How does a protein grip a helical surface crowded with negative charge? Carboxylates are comfortable in water, and a binder that covers them must repay the lost hydration with salt bridges or hydrogen bonds. Our target, a Rop-like protein from Rhizobium, presents such a surface, with a few aromatic rings among the acids. Our binder is a nanobody of 119 residues. Every structure and binding effect here is a computed prediction, and nothing has been measured.

Target sequence: MSHLENLKGKRHIFQFYVGKAEVRAAKATEDRDFELADLLGSLSSIIREEIQELNDEIADWEYEEAN

Starting nanobody: QVQLQESGGGLVQAGGSLRLSCAASGITSNKYSLAWYRQTPGKQRERIAIIFSNGATIYVDSVKGRFTISRDDAKNTMYLQMNSLIPEDTAVYYCNLRERLSSGSETFWGRGTQVTVSS

Co-folded model of the target and the binder:
Amino acid sequence: MSHLENLKGKRHIFQFYVGKAEVRAAKATEDRDFELADLLGSLSSIIREEIQELNDEIADWEYEEAN
Amino acid sequence: QVQLQESGGGLVQAGGSLRLSCAASGITSNKYSLAWYRQTPGKQRERIAIIFSNGATIYVDSVKGRFTISRDDAKNTMYLQMNSLIPEDTAVYYCNLRERLSSGSETFWGRGTQVTVSS
């Protein structure tokens, strides 16, 4: 499996889990469990930053392959 | 182990200029890219400029024409020349190095330097 395929796979996994965290945070808010909602929101923020860094890395790798 | 140290941050008036430096040590590959990111409180870090090992550069639209990234490989140092600064440029600026290896890549971050643009 190429490095690019590994990066895209990792991004897909992180996208899956950020989605789960945000759905669960919304439920926690609805249930007035604001401590859990805040923790899940913080986790989602961290995962989204990792996704953005993966997006940058994937784009850079694709550029380097073409040039 | 690659280590990165930013310098040159500070307080500057709107319309002014500032030059950031990023000194790198421990590089083991001749294929690496260098980038500047910035972060304001409560927001995610955003990449604003990158320079590849071949010298090609890419900028985000918000800094195009005002900021210039450059590298001096003899000194293992990257620079960000920031001109026509506006208060919206206020952030912590991080240098980033991505080293291309046979098994993939490795990413390294500096600790950041504060840039504050007053009106």
């Amino acid at each position: 499996m190429s490095h690019l395929e590994n990066l895209k796979g990792k991004r897909h996994i992180f996208q899956f889990y950020v989605g789960k965290a945000e759905v669960r945070a919304a439920k926690a808010t609805e249930d007035r469990d604001f401590e859990l909602a805040d923790l899940l929101g913080s986790l989602s923020s961290i995962i989204r930053e990792e996704i953005q860094e993966l997006n940058d890395e994937i784009a850079d790798w694709e550029y380097e392959e073409a040039n | 182990q690659v280590q990165l140290q930013e310098s040159g941050g500070g307080l500057v008036q709107a319309g002014g200029s500032l030059r950031l430096s990023c000194a790198a040590s421990g590089i083991t590959s001749n294929k690496y890219s260098l980038a500047w990111y910035r972060q304001t409180p409560g927001k995610q870090r955003e990449r604003i400029a990158i320079i590849f090992s071949n010298g090609a550069t890419i900028y985000v639209d918000s800094v195009k024409g005002r900021f210039t990234i450059s590298r001096d490989d003899a000194k293992n140092t990257m620079y960000l020349q920031m001109n026509s600064l506006i208060p919206e440029d206020t952030a912590v600026y991080y240098c980033n190095l991505r080293e291309r290896l046979s098994s993939g890549s490795e990413t390294f971050w500096g600790r950041g330097t504060q840039v504050t643009v007053s009106s």

Numbering runs sequentially along each chain, without an antibody scheme. In the starting model, the binder's framework lies along the target helix: Tyr37 hydrogen-bonds to target Asp56, Gln44 rests against target Glu49, and Arg45 and Arg47 form salt bridges with target Glu53 and Asp60, respectively. The binding loops add Phe52 from CDR2 and Arg98, Arg100 and Ser105 from CDR3. Each variant is built from, and compared with, the best design so far, called the parent.

Is the variant that takes phenylalanine 52 to alanine predicted to bind less well than the parent?

Result: Yes, far less well. In the parent, this CDR2 ring lies against target Asp60, Tyr63 and Glu64. The variant has no reliable bound arrangement, but a methyl group cannot cover the same area, so lost packing is the likely cause. We keep Phe52.

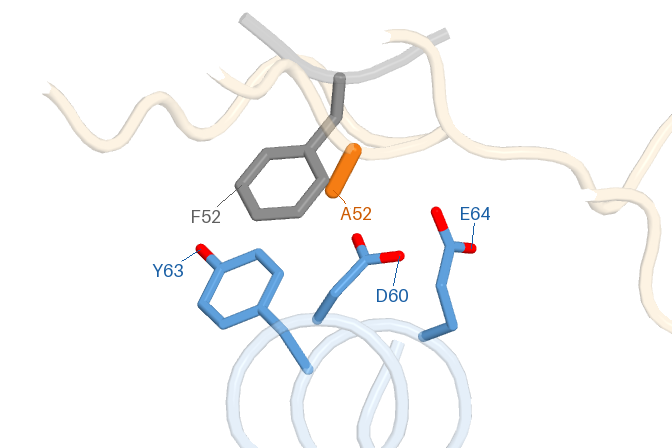
Phenylalanine 52 to alanine beside target Asp60, Tyr63 and Glu64, with the old side chain gray, the new one orange and target residues blue. In every panel, a dashed line is a polar contact in that particular model; some don't hold up in repeat predictions, and the text doesn't count them.

Does swapping asparagine 54 to glycine cost us any predicted binding?

Result: Yes, binding is lost. Asn54, in CDR2, only grazes target Tyr63 and Asn67, and the variant cannot be placed with confidence. Such light contact explains little, though glycine may loosen the loop that carries Phe52. Asn54 stays.

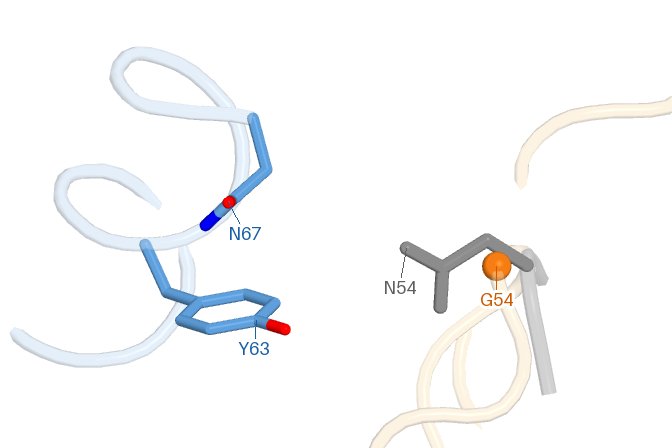
Asparagine 54 to glycine, with target Tyr63 and Asn67.

If we change phenylalanine 52 to leucine and arginine 98 to tyrosine together, would predicted binding suffer?

Result: Yes, badly. Leucine lacks the flat face that Phe52 lays against target Asp60, Tyr63 and Glu64. Tyrosine lacks the charge with which Arg98, resting on target Glu57, pairs with target Asp60. No trustworthy complex emerges, and we cannot divide the blame. Neither swap is kept.

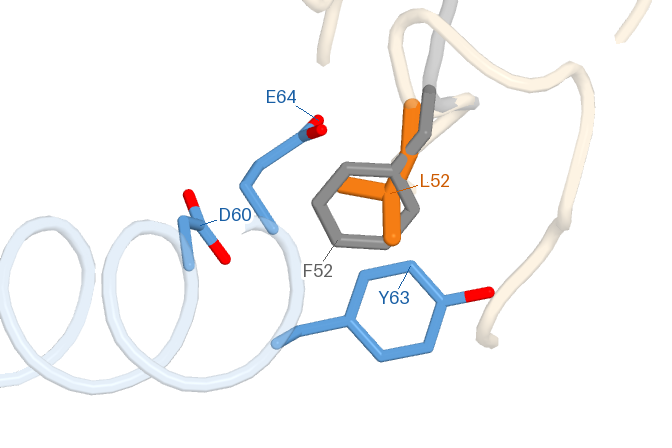
Phenylalanine 52 to leucine, with the variant laid onto the parent's pose beside target Asp60, Tyr63 and Glu64.

Should a variant with isoleucine 50 to methionine and serine 53 to arginine bind worse than the parent?

Result: Yes, it is predicted to bind worse. Within CDR2, Ile50 just brushes target Asp60, Ser53 has no lasting contact, and the variant's position is uncertain, so the contacts offer no explanation. Adding positive charge against an acidic target is evidently no guarantee of a gain. The parent stands.

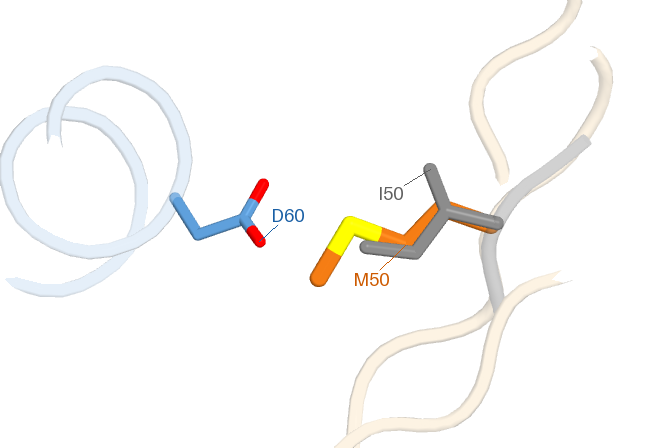
Isoleucine 50 to methionine, with target Asp60.

Does serine 105 to isoleucine improve predicted affinity?

Result: No, affinity drops. Ser105, in CDR3, hydrogen-bonds to target His3 and Glu57. The variant yields no dependable pose, but isoleucine has no hydroxyl and would plausibly put hydrocarbon against groups that need a polar partner. We retain the serine.

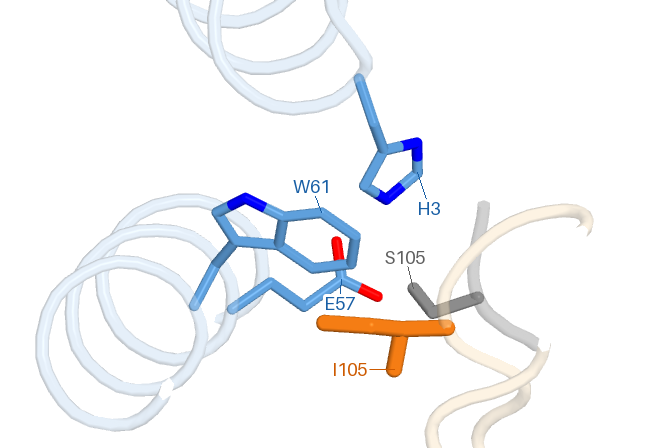
Serine 105 to isoleucine, with target His3, Glu57 and Trp61.

Is the variant combining phenylalanine 52 to alanine with arginine 98 to tyrosine expected to bind less well than the parent?

Result: Yes, much less well. It gives up both the ring that covers target Asp60, Tyr63 and Glu64 and the salt bridge to target Asp60, and its binding mode is unresolved. Because Ala52 alone is already very damaging, we learn little about Tyr98. Both swaps are dropped.

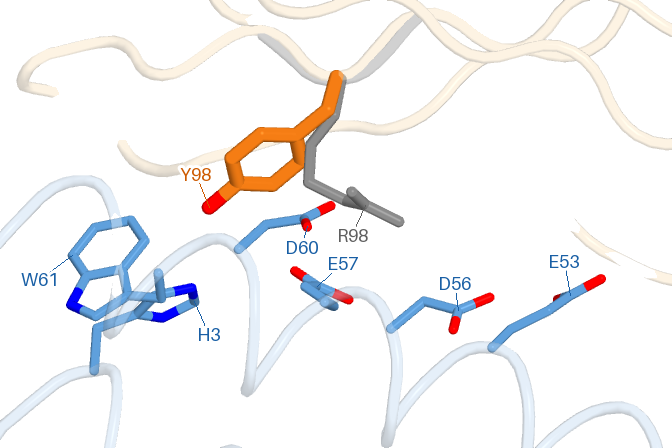
Arginine 98 to tyrosine, with the variant laid onto the parent's pose near target Asp56, Glu57, Asp60 and Trp61.

Do arginine 100 to phenylalanine and leucine 101 to tyrosine, made together, cost us any predicted binding?

Result: No, they gain binding. Arg100 lies on target Trp61 and forms a salt bridge with target Glu65. Phe100 gives up that bridge but packs against target Asp60, Trp61 and Glu64. Tyr101 lightly touches target Trp61, where Leu101 has no steady contact. Elsewhere, binder Lys31 now rests on target Glu64 and hydrogen-bonds to its backbone, while the backbone of binder Ser53 also bonds to that glutamate.

A ring can cover both a tryptophan and the carbon stems of acidic side chains, which may let the neighboring loops settle closer. We cannot credit either swap alone, and both enter the new parent.

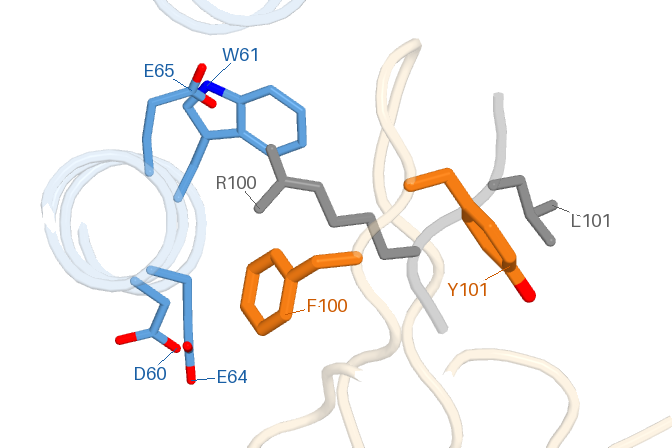
Arginine 100 to phenylalanine and leucine 101 to tyrosine, with target Asp60, Trp61, Glu64 and Glu65.

If we now change phenylalanine 52 to methionine, would predicted binding suffer?

Result: Yes, severely. The ring's packing on target Asp60, Tyr63 and Glu64 gives way to no well-defined pose. Methionine is sizeable and hydrophobic, but flexible. Taken with the alanine and leucine variants, this suggests that the patch needs a rigid, flat surface. Phe52 remains.

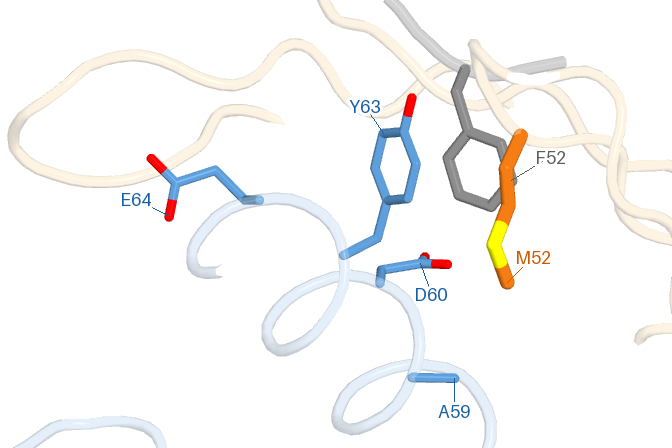
Phenylalanine 52 to methionine, with target Ala59, Asp60, Tyr63 and Glu64.

Should a variant with lysine 31 to tryptophan and phenylalanine 100 to lysine bind worse than the parent?

Result: Yes, the prediction is far worse. The swaps replace the CDR1 lysine that holds target Glu64 and the ring that covers target Asp60, Trp61 and Glu64. No credible docking remains, and either change could be responsible. We discard both.

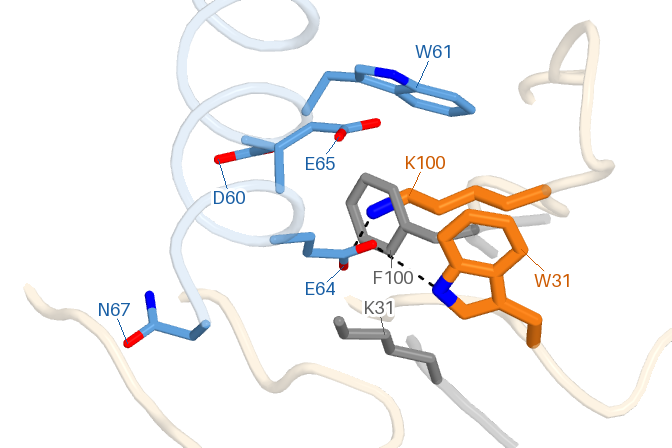
Lysine 31 to tryptophan and phenylalanine 100 to lysine, with target Asp60, Trp61, Glu64, Glu65 and Asn67.

Does arginine 98 to glycine improve predicted affinity?

Result: No, affinity falls sharply. Arg98 lies along target Glu57 and Asp60 and forms a salt bridge with the latter. Glycine offers neither reach nor charge, and the model no longer settles on a complex. Those acids are probably left without an important partner, so Arg98 stays.

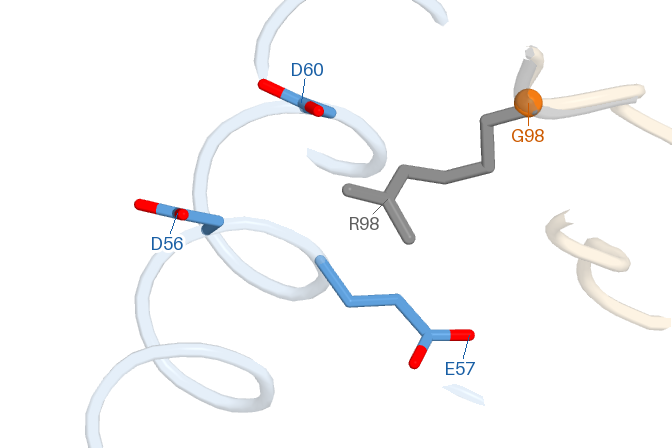
Arginine 98 to glycine, with the variant laid onto the parent's pose near target Asp56, Glu57 and Asp60.

Is the variant with arginine 98 to tyrosine alone predicted to bind less well than the parent?

Result: Yes, by a wide margin. Tyrosine restores bulk and offers a hydroxyl, yet no convincing pose replaces the arginine's hold on target Glu57 and Asp60. Both tyrosine and glycine are uncharged, so we infer that this position needs a positive group that reaches the acids. We keep the arginine.

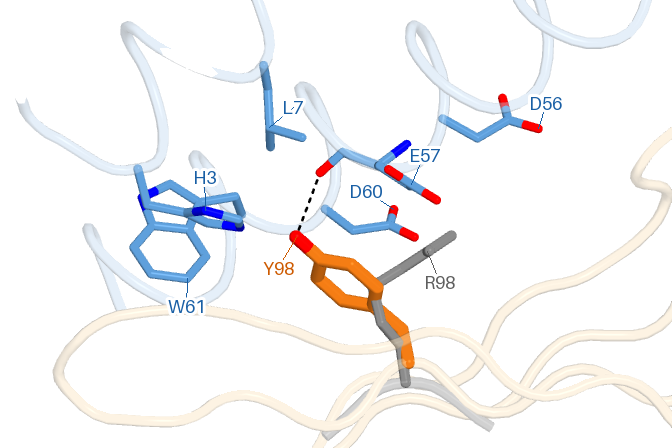
Arginine 98 to tyrosine, with target His3, Leu7, Asp56, Glu57, Asp60 and Trp61.

Does serine 33 to lysine cost us any predicted binding?

Result: No cost; binding holds at about the same level. Ser33, in CDR1, only skims target Asp60 and Glu64, whereas Lys33 packs against target Asp60 and forms a salt bridge with it. Meanwhile, binder Lys31 and Phe52 lose their contacts with target Glu64. The gain and losses appear to cancel, and the parent is unchanged.

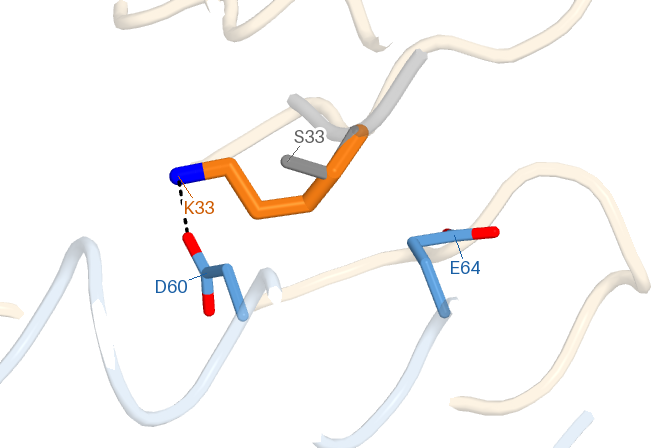
Serine 33 to lysine, with target Asp60 and Glu64.

If we change tyrosine 32 to phenylalanine, would predicted binding suffer?

Result: No, it would hold roughly steady. Either ring at this CDR1 position makes only glancing contact with target Glu64, so the hydroxyl seems to contribute little. With nothing gained, Tyr32 stays.

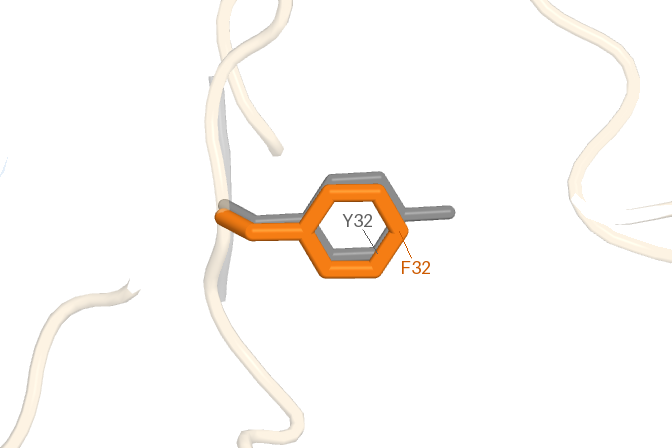
Tyrosine 32 to phenylalanine, with no target residue close enough to be drawn.

Should the variant with just phenylalanine 100 to lysine bind worse than the parent?

Result: Yes, it is expected to bind far worse. The packing on target Asp60, Trp61 and Glu64 is replaced by no reliable pose, even with binder Lys31 intact. Phenylalanine and the original arginine both have flat groups that can lie on a tryptophan, and lysine has none, so shape may matter more than charge here. Phe100 is retained.

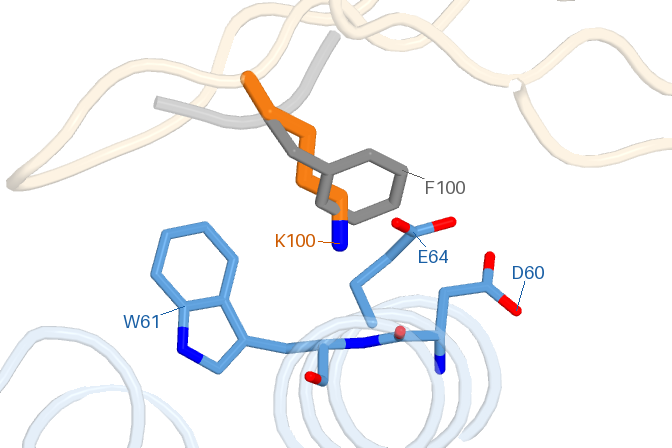
Phenylalanine 100 to lysine, with target Asp60, Trp61 and Glu64.

Does serine 103 to aspartate improve predicted affinity?

Result: Yes, affinity improves. This CDR3 position is at the fringe of the interface, only faintly touching target His3 and Trp61 before and after. The contacts do not explain the gain, though aspartate might help shape the loop. Asp103 is carried forward.

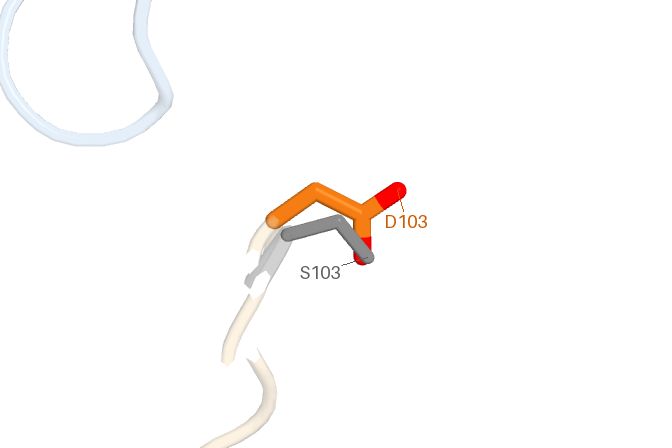
Serine 103 to aspartate, with no target residue close enough to be drawn.

Is the variant that takes glycine 104 to glutamine predicted to bind less well than the parent?

Result: No, it binds better in the model. Gln104, like the glycine, merely grazes target His3 and Trp61, so no new contact accounts for this. Replacing glycine restricts the backbone and may steady CDR3. Gln104 joins the parent.

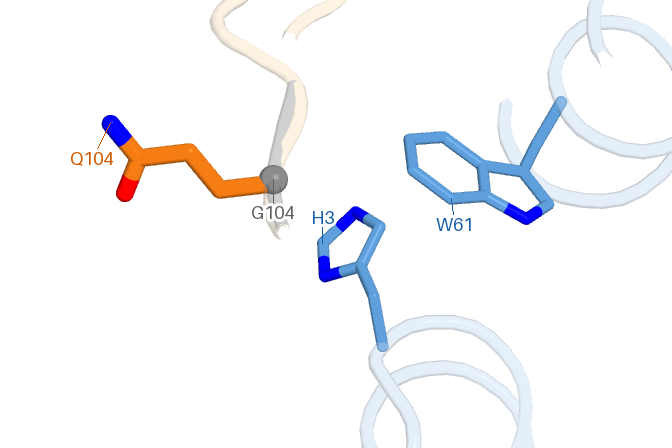
Glycine 104 to glutamine, with target His3 and Trp61.

That variant is the best design overall, carrying Phe100, Tyr101, Asp103 and Gln104, all in CDR3. It is predicted to bind far better than the starting nanobody, and its interface is modelled with confidence.

Final nanobody: QVQLQESGGGLVQAGGSLRLSCAASGITSNKYSLAWYRQTPGKQRERIAIIFSNGATIYVDSVKGRFTISRDDAKNTMYLQMNSLIPEDTAVYYCNLREFYSDQSETFWGRGTQVTVSS

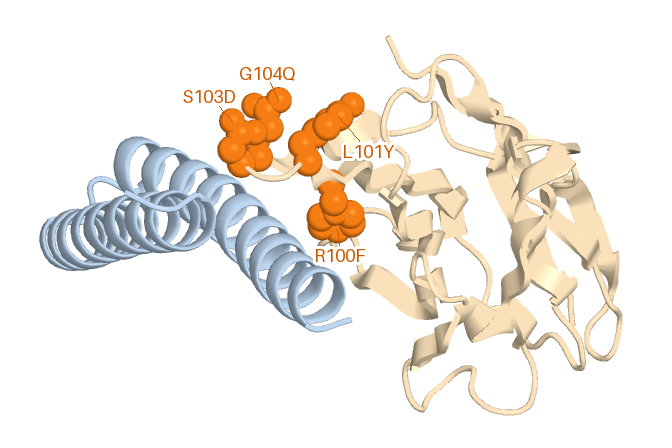
The whole final complex, with the target pale blue, the binder pale orange and the side chains that differ from the start as orange spheres.

So what does this target want from a binder? The predictions favor flat aromatic rings at binder positions 52 and 100, the first against target Tyr63 and the second against target Trp61, with both covering target Asp60 and Glu64. They favor arginine at 98, which in the final model forms salt bridges with target Glu57 and Asp60.

Around this core, they favor polar partners: Ser105 for target His3 and Glu57, Asn54 for target Tyr63, and Lys31 and Ser53 for target Glu64, although the last two are never swapped alone. Framework Tyr37, Gln44, Arg45, Arg47 and Trp109 meet the acids from target Glu49 to Asp60, but go untested. At the edge of CDR3, Asp103 and Gln104 are preferred for reasons the contacts leave open.

The predictions argue against replacing either ring with a small or flexible side chain, removing the charge at 98, putting glycine at 54 or placing a hydrophobic branch at 105. Even on so acidic a target, they favor positive charge only where it reaches a carboxylate without displacing good packing.